# Shaping a nanobody against a protein tyrosine phosphatase

The starting design is a nanobody whose third binding loop, CDR3, is rich in hydrophobic residues. It has no reliable predicted pose on its target, a protein tyrosine phosphatase. All structures and binding outcomes here are computed rather than measured.

Target sequence: MPPIRVLFVCAKNQWRSPTAAAIYQNDARLTVRSAGLSPQSRCVVSAKLLAWADLVMVMENRHAARLRERFRAEMELPEIVSLDIPDDFPFMDATLIDLLRSAVEIQLDDWLAS

Starting nanobody: QVQLVESGGGLVQAGGSLRLSCAASGYTFSIFFMGWYRQAPGKERELVAGIFIDDGTPYYADSVKGRFTISRDNAKNTVYLQMNSLKPEDTAVYYCAAFSYLLSLVIYWGQGTQVTVSS

A model of the two together, with the target as the first chain:
């Protein structure tokens, strides 16, 4: 089975989504990328990135709403789920890693079960 | 198993420099990221600098950019943190961490080395 293409999205692509991508980069189940909604992001979310993704994992529900608002008229969106990770943590914070592992594994179990 | 040994901490005056080293031994094949975390009293442990093993890409926390440099010696499985222009706010215990992925993600921690910057 080919790896699931997962795009992690947060506001600025600075802490939460790059941490998720880093900790899953060697997981054989996934091919991962990260992006941000802000134009100041290192990698800004685009229609091309969304078209690449099988599954989008956003950090907060408002990020999902923002993605749908910006892109739904332009393209058919991939499945978008929220991990519900607050913006309280710097890059590779140990607590953030624990939260991300728990939330991401739930979403992967749901994906693989469908 | 991976063992990490830190060295190079100590007491230094503000504006001074220190060089930390972290040597990894044991089963190091699956390490993909090594870095330095620090913890000051009453604060959470935070990543200061790290380096991805496959391409050497470094990361720095904003508070240390331009002052600290991370580097590695792959032949020795050792990473170094050159800390210049030290400030009292840099005072903390510095921990080396190695991120390993074999069957799952495992994070190995060193025992820590104290860095104290006097004003």
């Amino acid at each position: 089975m080919p790896p699931i293409r997962v795009l992690f999205v947060c506001a600025k692509n600075q802490w939460r989504s790059p941490t998720a991508a880093a900790i899953y980069q060697n997981d054989a189940r996934l091919t991962v990328r990260s992006a941000g909604l802000s134009p100041q992001s290192r990698c800004v979310v685009s229609a091309k990135l969304l078209a690449w993704a099988d599954l989008v994992m956003v950090m907060e529900n408002r990020h999902a709403a923002r993605l749908r608002e910006r892109f739904r008229a332009e393209m058919e969106l991939p499945e978008i789920v929220s991990l519900d990770i607050p913006d309280d943590f710097p890059f590779m914070d140990a607590t953030l890693i624990d939260l991300l592992r728990s939330a991401v594994e739930i979403q992967l179990d749901d994906w693989l079960a469908s | 198993q991976v063992q990490l040994v830190e060295s190079g901490g100590g007491l230094v005056q503000a504006g001074g420099s220190l060089r930390l080293s972290c040597a990894a031994s044991g089963y190091t094949f699956s390490i993909f990221f090594m870095g330095w975390y620090r913890q000051a009293p009453g604060k959470e442990r935070e990543l200061v600098a790290g380096i991805f093993i496959d391409d050497g890409t470094p990361y720095y926390a904003d508070s240390v950019k331009g002052r600290f440099t991370i580097s590695r010696d792959n032949a020795k499985n050792t990473v170094y943190l050159q800390m210049n222009s030290l400030k009292p706010e840099d005072t903390a215990v510095y921990y080396c961490a190695a991120f390993s992925y074999l069957l799952s993600l495992v994070i190995y921690w060193g025992q820590g080395t104290q860095v104290t910057v006097s004003s």

Numbering runs sequentially along each chain, without an antibody scheme. Mutations are always in the nanobody, and each mutant is built from and compared with the best design so far.

## Mutant 1

Q: Should histidine in place of Tyr101, with alanine in place of Leu105, be considered a gain-of-binding variant?

A: No, it is predicted to lose binding. Both CDR3 side chains shrink, but neither design has a dependable pose to explain the loss.

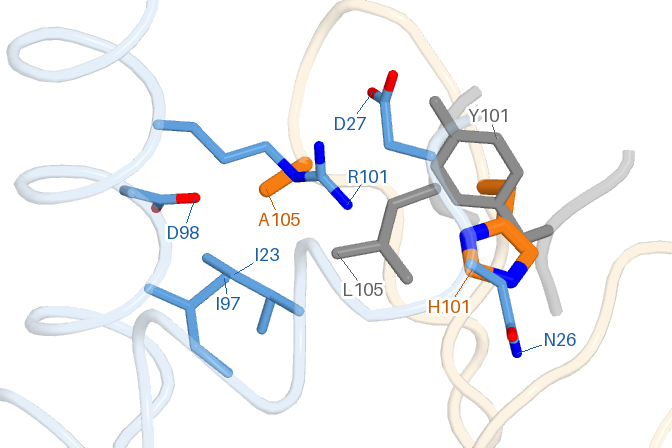
Histidine 101 and alanine 105 with target residues including Ile23, Asp27 and Arg101; old side chains are gray, new ones orange and target residues blue. Throughout, dashed lines are the polar contacts of just the one model drawn; the discussion ignores those that don't recur across predictions.

## Mutant 2

Q: Does valine in place of Ile107 make a weaker or stronger partner?

A: Weaker, the prediction suggests. This trims one carbon from CDR3, and the pose remains too uncertain to say why that matters.

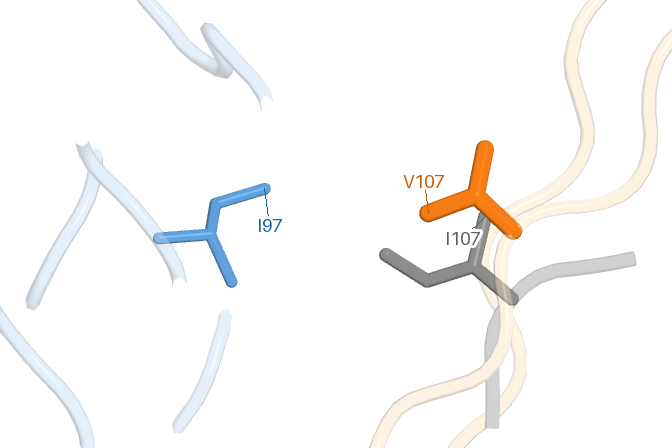
Valine in place of Ile107, with target Ile97.

## Mutant 3

Q: What's the verdict on lysine in place of Leu105?

A: Unfavourable, with weaker predicted binding. A positive charge enters a hydrophobic stretch of CDR3, with no trustworthy contacts before or after.

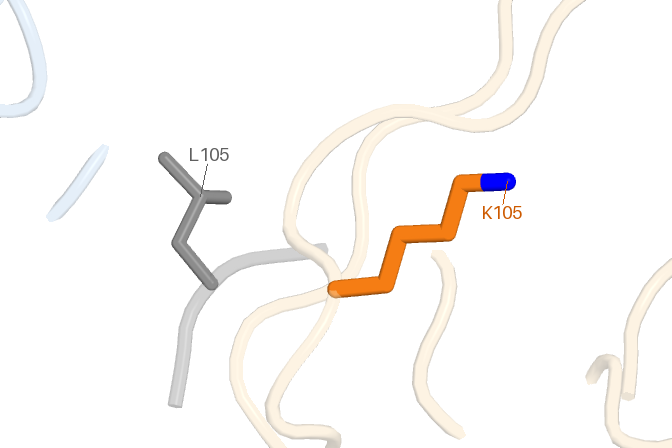
Lysine in place of Leu105, with the old binder laid onto the new pose and no target residue near enough to draw.

## Mutant 4

Q: Do isoleucine in place of Thr28, threonine in place of Val106 and aspartate in place of Ile107 bring a gain?

A: No, computed binding falls. CDR1 becomes greasier and CDR3 more polar, and the nanobody still finds no settled position.

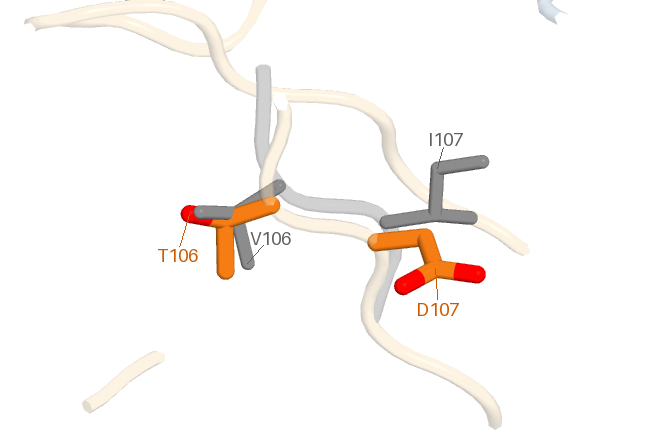
Threonine 106 and aspartate 107, with the old binder laid onto the new pose and no target residue within range.

## Mutant 5

Q: With isoleucine in place of Phe32, leucine in place of Phe52 and phenylalanine in place of Tyr59, is the partner weaker or stronger?

A: Weaker, as modelled. CDR1 and CDR2 each lose an aromatic ring, and CDR2 also loses a hydroxyl. No reliable contacts explain the result, so the starting design stays.

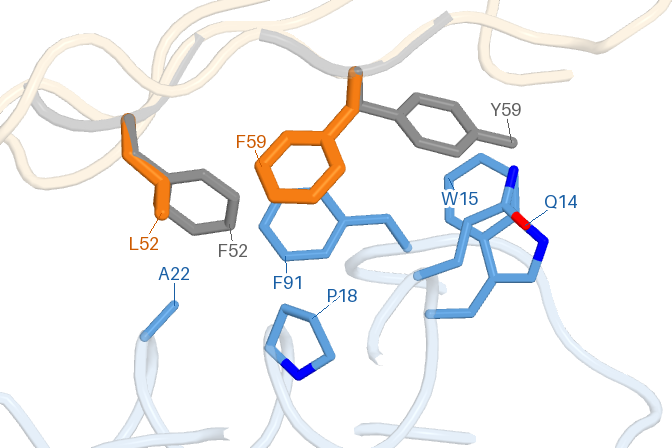
Leucine 52 and phenylalanine 59 with target residues including Trp15, Ala22 and Phe91, the old binder laid onto the new pose.

## Mutant 6

Q: What's the verdict on leucine in place of Phe99 and glycine in place of Ser104?

A: Favourable: predicted binding improves, and both CDR3 mutations carry forward. A credible pose emerges, with Leu99 brushing the target's hydrophobic Ile23, Met92 and Ile97. Gly104 makes no lasting contact. Leucine may fit more easily, or glycine may let the loop bend; the pair cannot be separated.

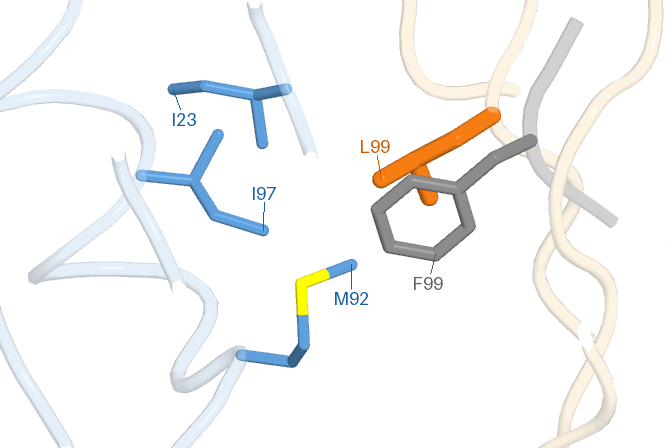
Leucine in place of Phe99, with target Ile23, Met92 and Ile97.

## Mutant 7

Q: Should phenylalanine in place of Leu105 count as a gain of binding?

A: No, a loss is predicted. Leu105 rests against target Ile23 and Arg101, and its backbone hydrogen-bonds to that arginine. With phenylalanine the pose becomes uncertain, perhaps because the loop as it stands cannot seat a ring.

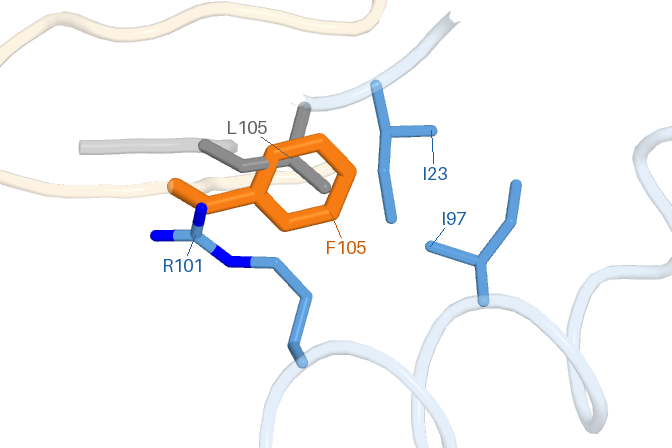
Phenylalanine in place of Leu105, with target Ile23, Ile97 and Arg101.

## Mutant 8

Q: Does tryptophan in place of both Phe52 and Leu105 make a weaker or stronger partner?

A: Weaker, by prediction. Phe52 lies against target Ala22 and Phe91, and Leu105 against target Ile23 and Arg101. The mutant has no dependable pose, and either bulky indole could be crowding its site.

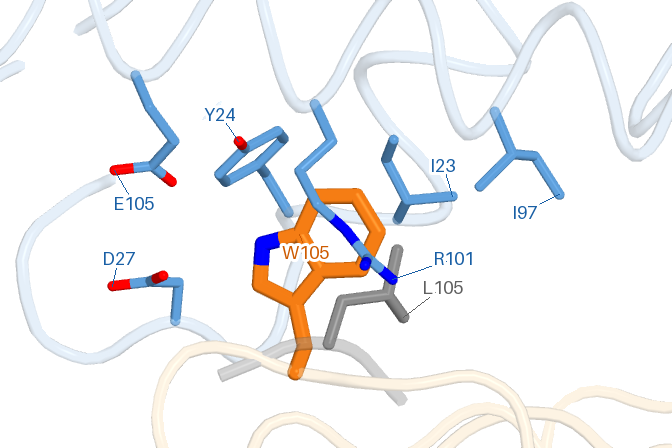
Tryptophan in place of Leu105, with target residues including Ile23, Tyr24 and Arg101.

## Mutant 9

Q: What's the verdict on leucine in place of Phe32 and histidine in place of Tyr101?

A: Favourable: computed binding improves, and both are kept. Phe32 packs on target Ile23, whereas leucine only grazes target Ala22, Ile23, Gln25 and Asn26. His101 keeps the tyrosine's contact with target Asn26 but loses its packing and hydrogen bond with Asp27.

The gain may lie elsewhere: the nanobody's Phe52, Leu99 and Leu105 now pack on target Met92, Ile23 and Tyr24, respectively.

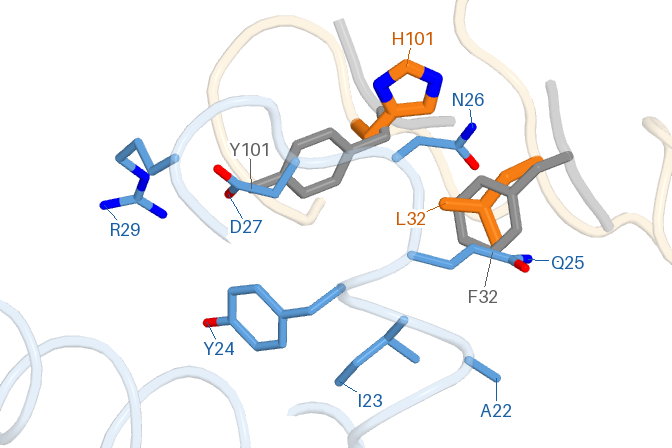
Leucine 32 and histidine 101, with target residues including Ile23, Asn26 and Asp27.

## Mutant 10

Q: Do phenylalanine in place of Leu32, glycine in place of His101 and isoleucine in place of Leu103 bring a gain?

A: Yes, a large predicted gain, and all three carry forward. The restored Phe32 packs on target Ile23 again. Gly101 only skims target Asn26 and Asp27, while Ile103 leans on target Arg29, where leucine had no steady contact.

Leu102 now forms a backbone-to-backbone hydrogen bond with target Ala28, and the Gly104 backbone bonds to target Asp27. Glycine at 101 may let the two loops draw together, though no mutation is isolated. The gain comes despite Leu99, Leu105 and Ile107 losing packing on target Ile23, Tyr24 and Ile97, respectively.

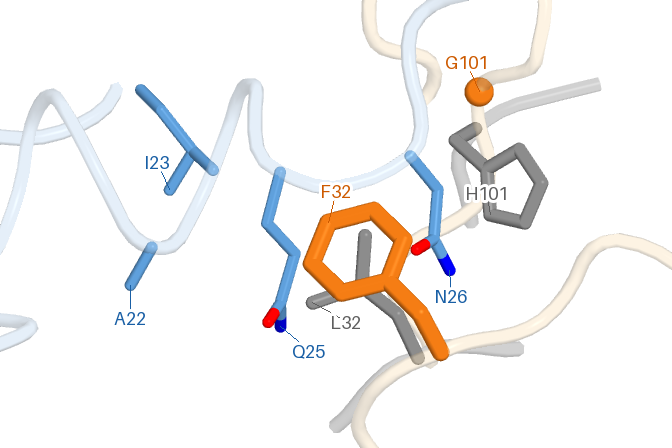
Phenylalanine 32 and glycine 101, with target Ala22, Ile23, Gln25 and Asn26.

## Mutant 11

Q: With tryptophan in place of Gly104 and tyrosine in place of Leu105, is the partner weaker or stronger?

A: Far weaker, the model suggests. The pose turns unreliable, leaving no sign of the backbone bonds to target Asp27 and Arg101. Two adjacent large rings may prevent such a close approach.

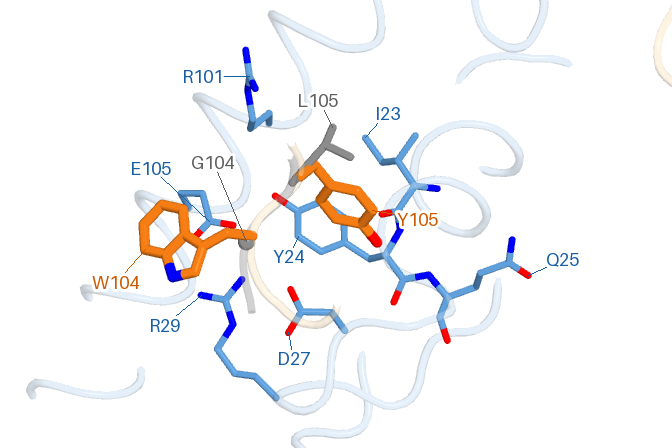
Tryptophan 104 and tyrosine 105 laid onto the earlier pose, with target residues including Ile23, Asp27 and Arg101.

## Mutant 12

Q: What's the verdict on isoleucine in place of Phe32 and aspartate in place of Leu99?

A: Unfavourable, with much weaker predicted binding and no settled pose. The ring against target Ile23 is gone. Aspartate also puts a charge where leucine lightly meets target Ile23, Met92 and Ile97, a hydrophobic patch unlikely to repay the cost of shedding water.

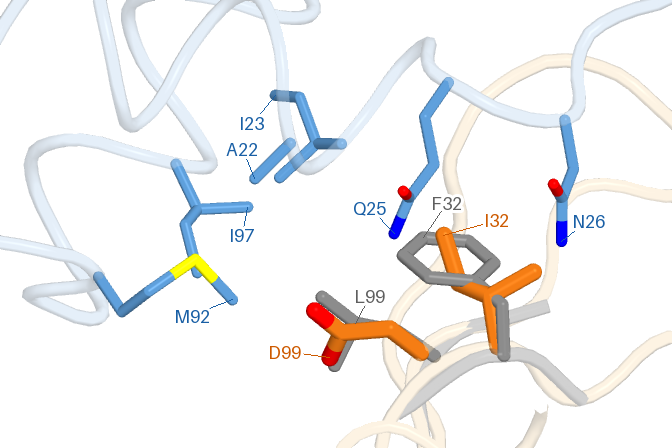
Isoleucine 32 and aspartate 99 laid onto the earlier pose, with target residues including Ile23, Met92 and Ile97.

## Mutant 13

Q: Should aspartate in place of Leu102, with alanine in place of Ile103, count as a gain?

A: No, computed binding drops sharply and the pose becomes doubtful. Alanine offers little to replace the packing on target Arg29. Aspartate near target Asp27 might also disturb the backbone pairing with target Ala28.

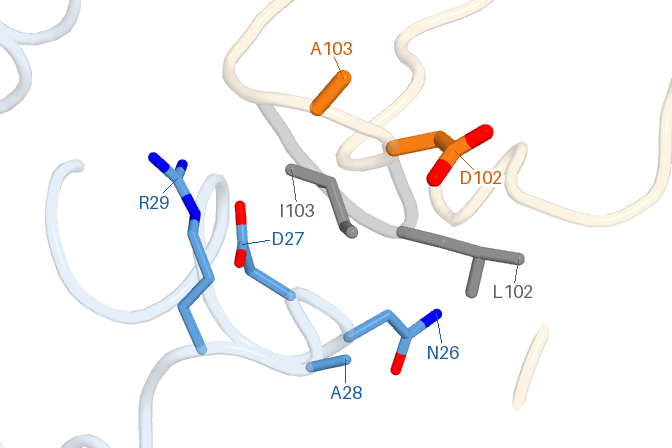
Aspartate 102 and alanine 103 laid onto the earlier pose, with target Asn26, Asp27, Ala28 and Arg29.

## Mutant 14

Q: Does tyrosine in place of both Phe32 and Leu102 make a weaker or stronger partner?

A: Weaker, as predicted. Tyr32 keeps the packing on target Ile23, hydrogen-bonds to its backbone and reaches target Gln25 and Asn26. Tyr102 keeps the backbone bond to target Ala28 and adds packing there. These richer contacts do not explain the loss.

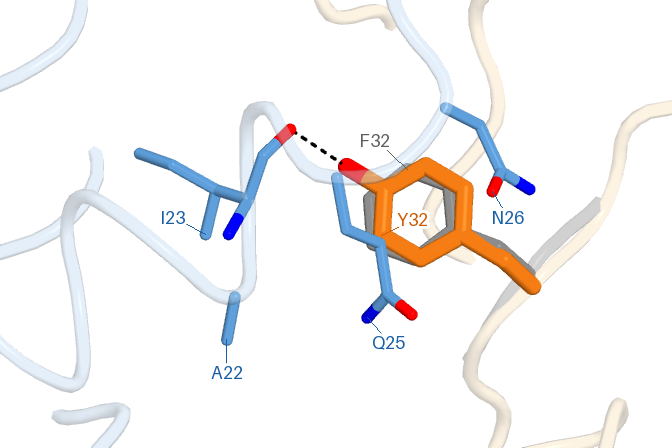
Tyrosine in place of Phe32, with target Ala22, Ile23, Gln25 and Asn26.

## Mutant 15

Q: What's the verdict on asparagine in place of Phe33 and alanine in place of Leu102?

A: Unfavourable, with a large predicted loss and no reliable pose. Phe33 in CDR1 packs on target Met92, for which a small polar amide seems a poor partner. Alanine could in principle keep the backbone bond to target Ala28, but leucine may help shape the loop.

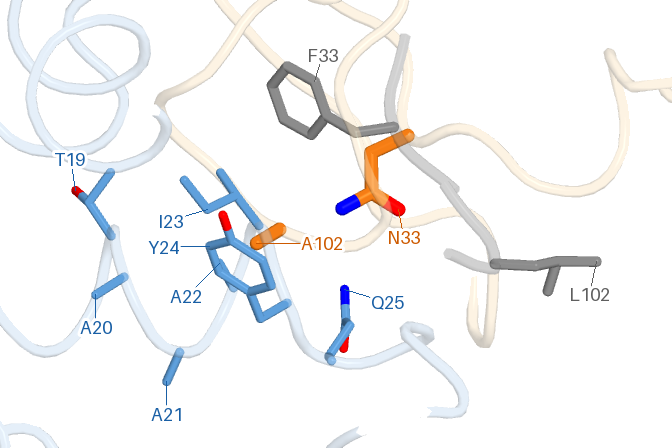
Asparagine 33 and alanine 102 laid onto the earlier pose, with target residues including Ala22, Ile23 and Tyr24.

## Mutant 16

Q: On the present background, should phenylalanine in place of Leu105 count as a gain?

A: Yes, it is predicted to gain binding and becomes the best design so far. The ring keeps leucine's packing on target Ile23 and Arg101 and adds target Tyr24 and Ile97, while the backbone bond to the arginine survives.

The same mutation fares worse in mutant 7. Only Gly101 and Ile103 distinguish the two backgrounds, so the reshaped loop probably positions the ring to fit.

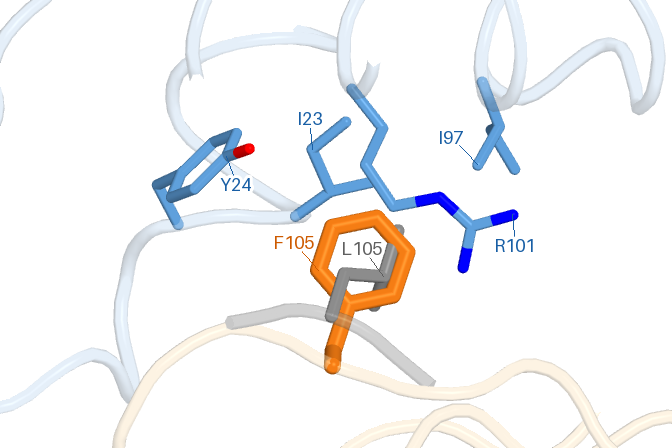
Phenylalanine in place of Leu105, with target Ile23, Tyr24, Ile97 and Arg101.

## Mutant 17

Q: With alanine in place of Tyr59 and histidine in place of Gly104, is the partner weaker or stronger?

A: Far weaker, in the computation. Ala59 still meets target Phe91, though with less surface to offer. His104 loses the backbone bond to target Asp27 and merely brushes target Arg29 and Glu105. Either change could be responsible.

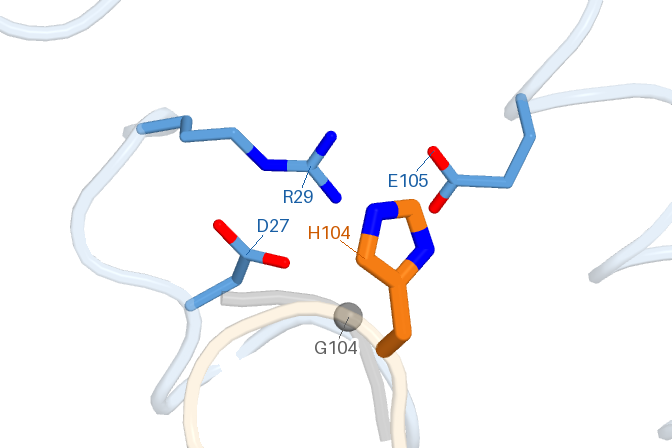
Histidine in place of Gly104, with target Asp27, Arg29 and Glu105.

## Mutant 18

Q: What's the verdict on tyrosine in place of Phe33 and isoleucine in place of Phe105?

A: Unfavourable, with much weaker predicted binding. Tyr33 still packs on target Met92. Ile105 keeps target Ile23, Tyr24 and the backbone bond to Arg101, but no longer packs on Ile97 or Arg101. Its shorter reach is a plausible cause, although the added hydroxyl at 33 may contribute.

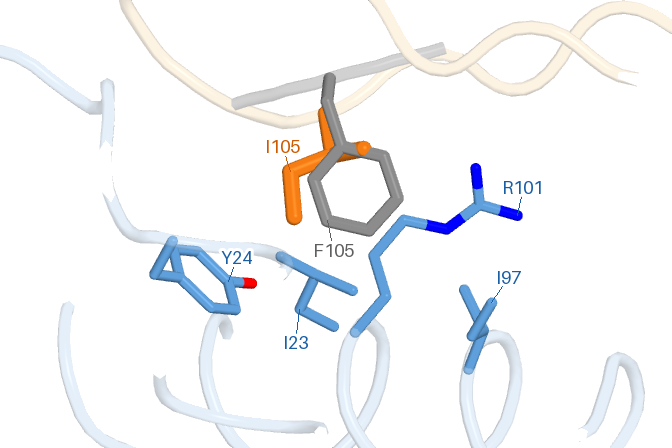
Isoleucine in place of Phe105, with target Ile23, Tyr24, Ile97 and Arg101.

## What this target wants

The overall best is mutant 16, which has a confident modelled interface and far better predicted binding than the start. It carries five changes: Leu99, Gly101, Ile103, Gly104 and Phe105.

Final nanobody: QVQLVESGGGLVQAGGSLRLSCAASGYTFSIFFMGWYRQAPGKERELVAGIFIDDGTPYYADSVKGRFTISRDNAKNTVYLQMNSLKPEDTAVYYCAALSGLIGFVIYWGQGTQVTVSS

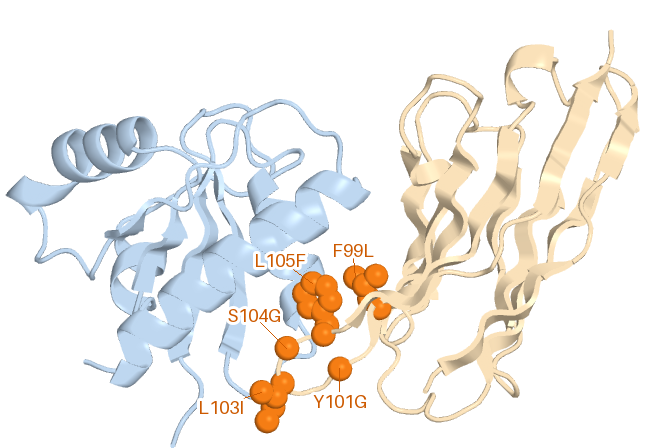
The final complex, with the target pale blue, the nanobody pale orange and side chains that differ from the start as orange spheres.

The predictions favor hydrophobic side chains around target Ile23: phenylalanine at nanobody position 32, leucine at 99 and, once the loop suits it, phenylalanine at 105, which also reaches target Tyr24, Ile97 and Arg101. The nanobody's aromatic Phe33, Phe52 and Tyr59 cover target Phe91 and Met92. In the framework, Tyr37 hydrogen-bonds to the backbone of target Met92 and joins Trp109 against target Ala94.

They also favor a CDR3 that can bring its backbone close. Gly101, Leu102 and Gly104 make backbone hydrogen bonds to target Asn26, Ala28 and Asp27, respectively, while Ile103 rests on target Arg29.

The changes to avoid, mostly judged in combination, are charges at nanobody positions 99, 102 or 105, bulk at 104, tryptophan at 52 or 105, and smaller side chains at 33, 59, 102 or 103. Extra contacts alone do not ensure better predicted binding, and a mutation that loses on one background can gain on another.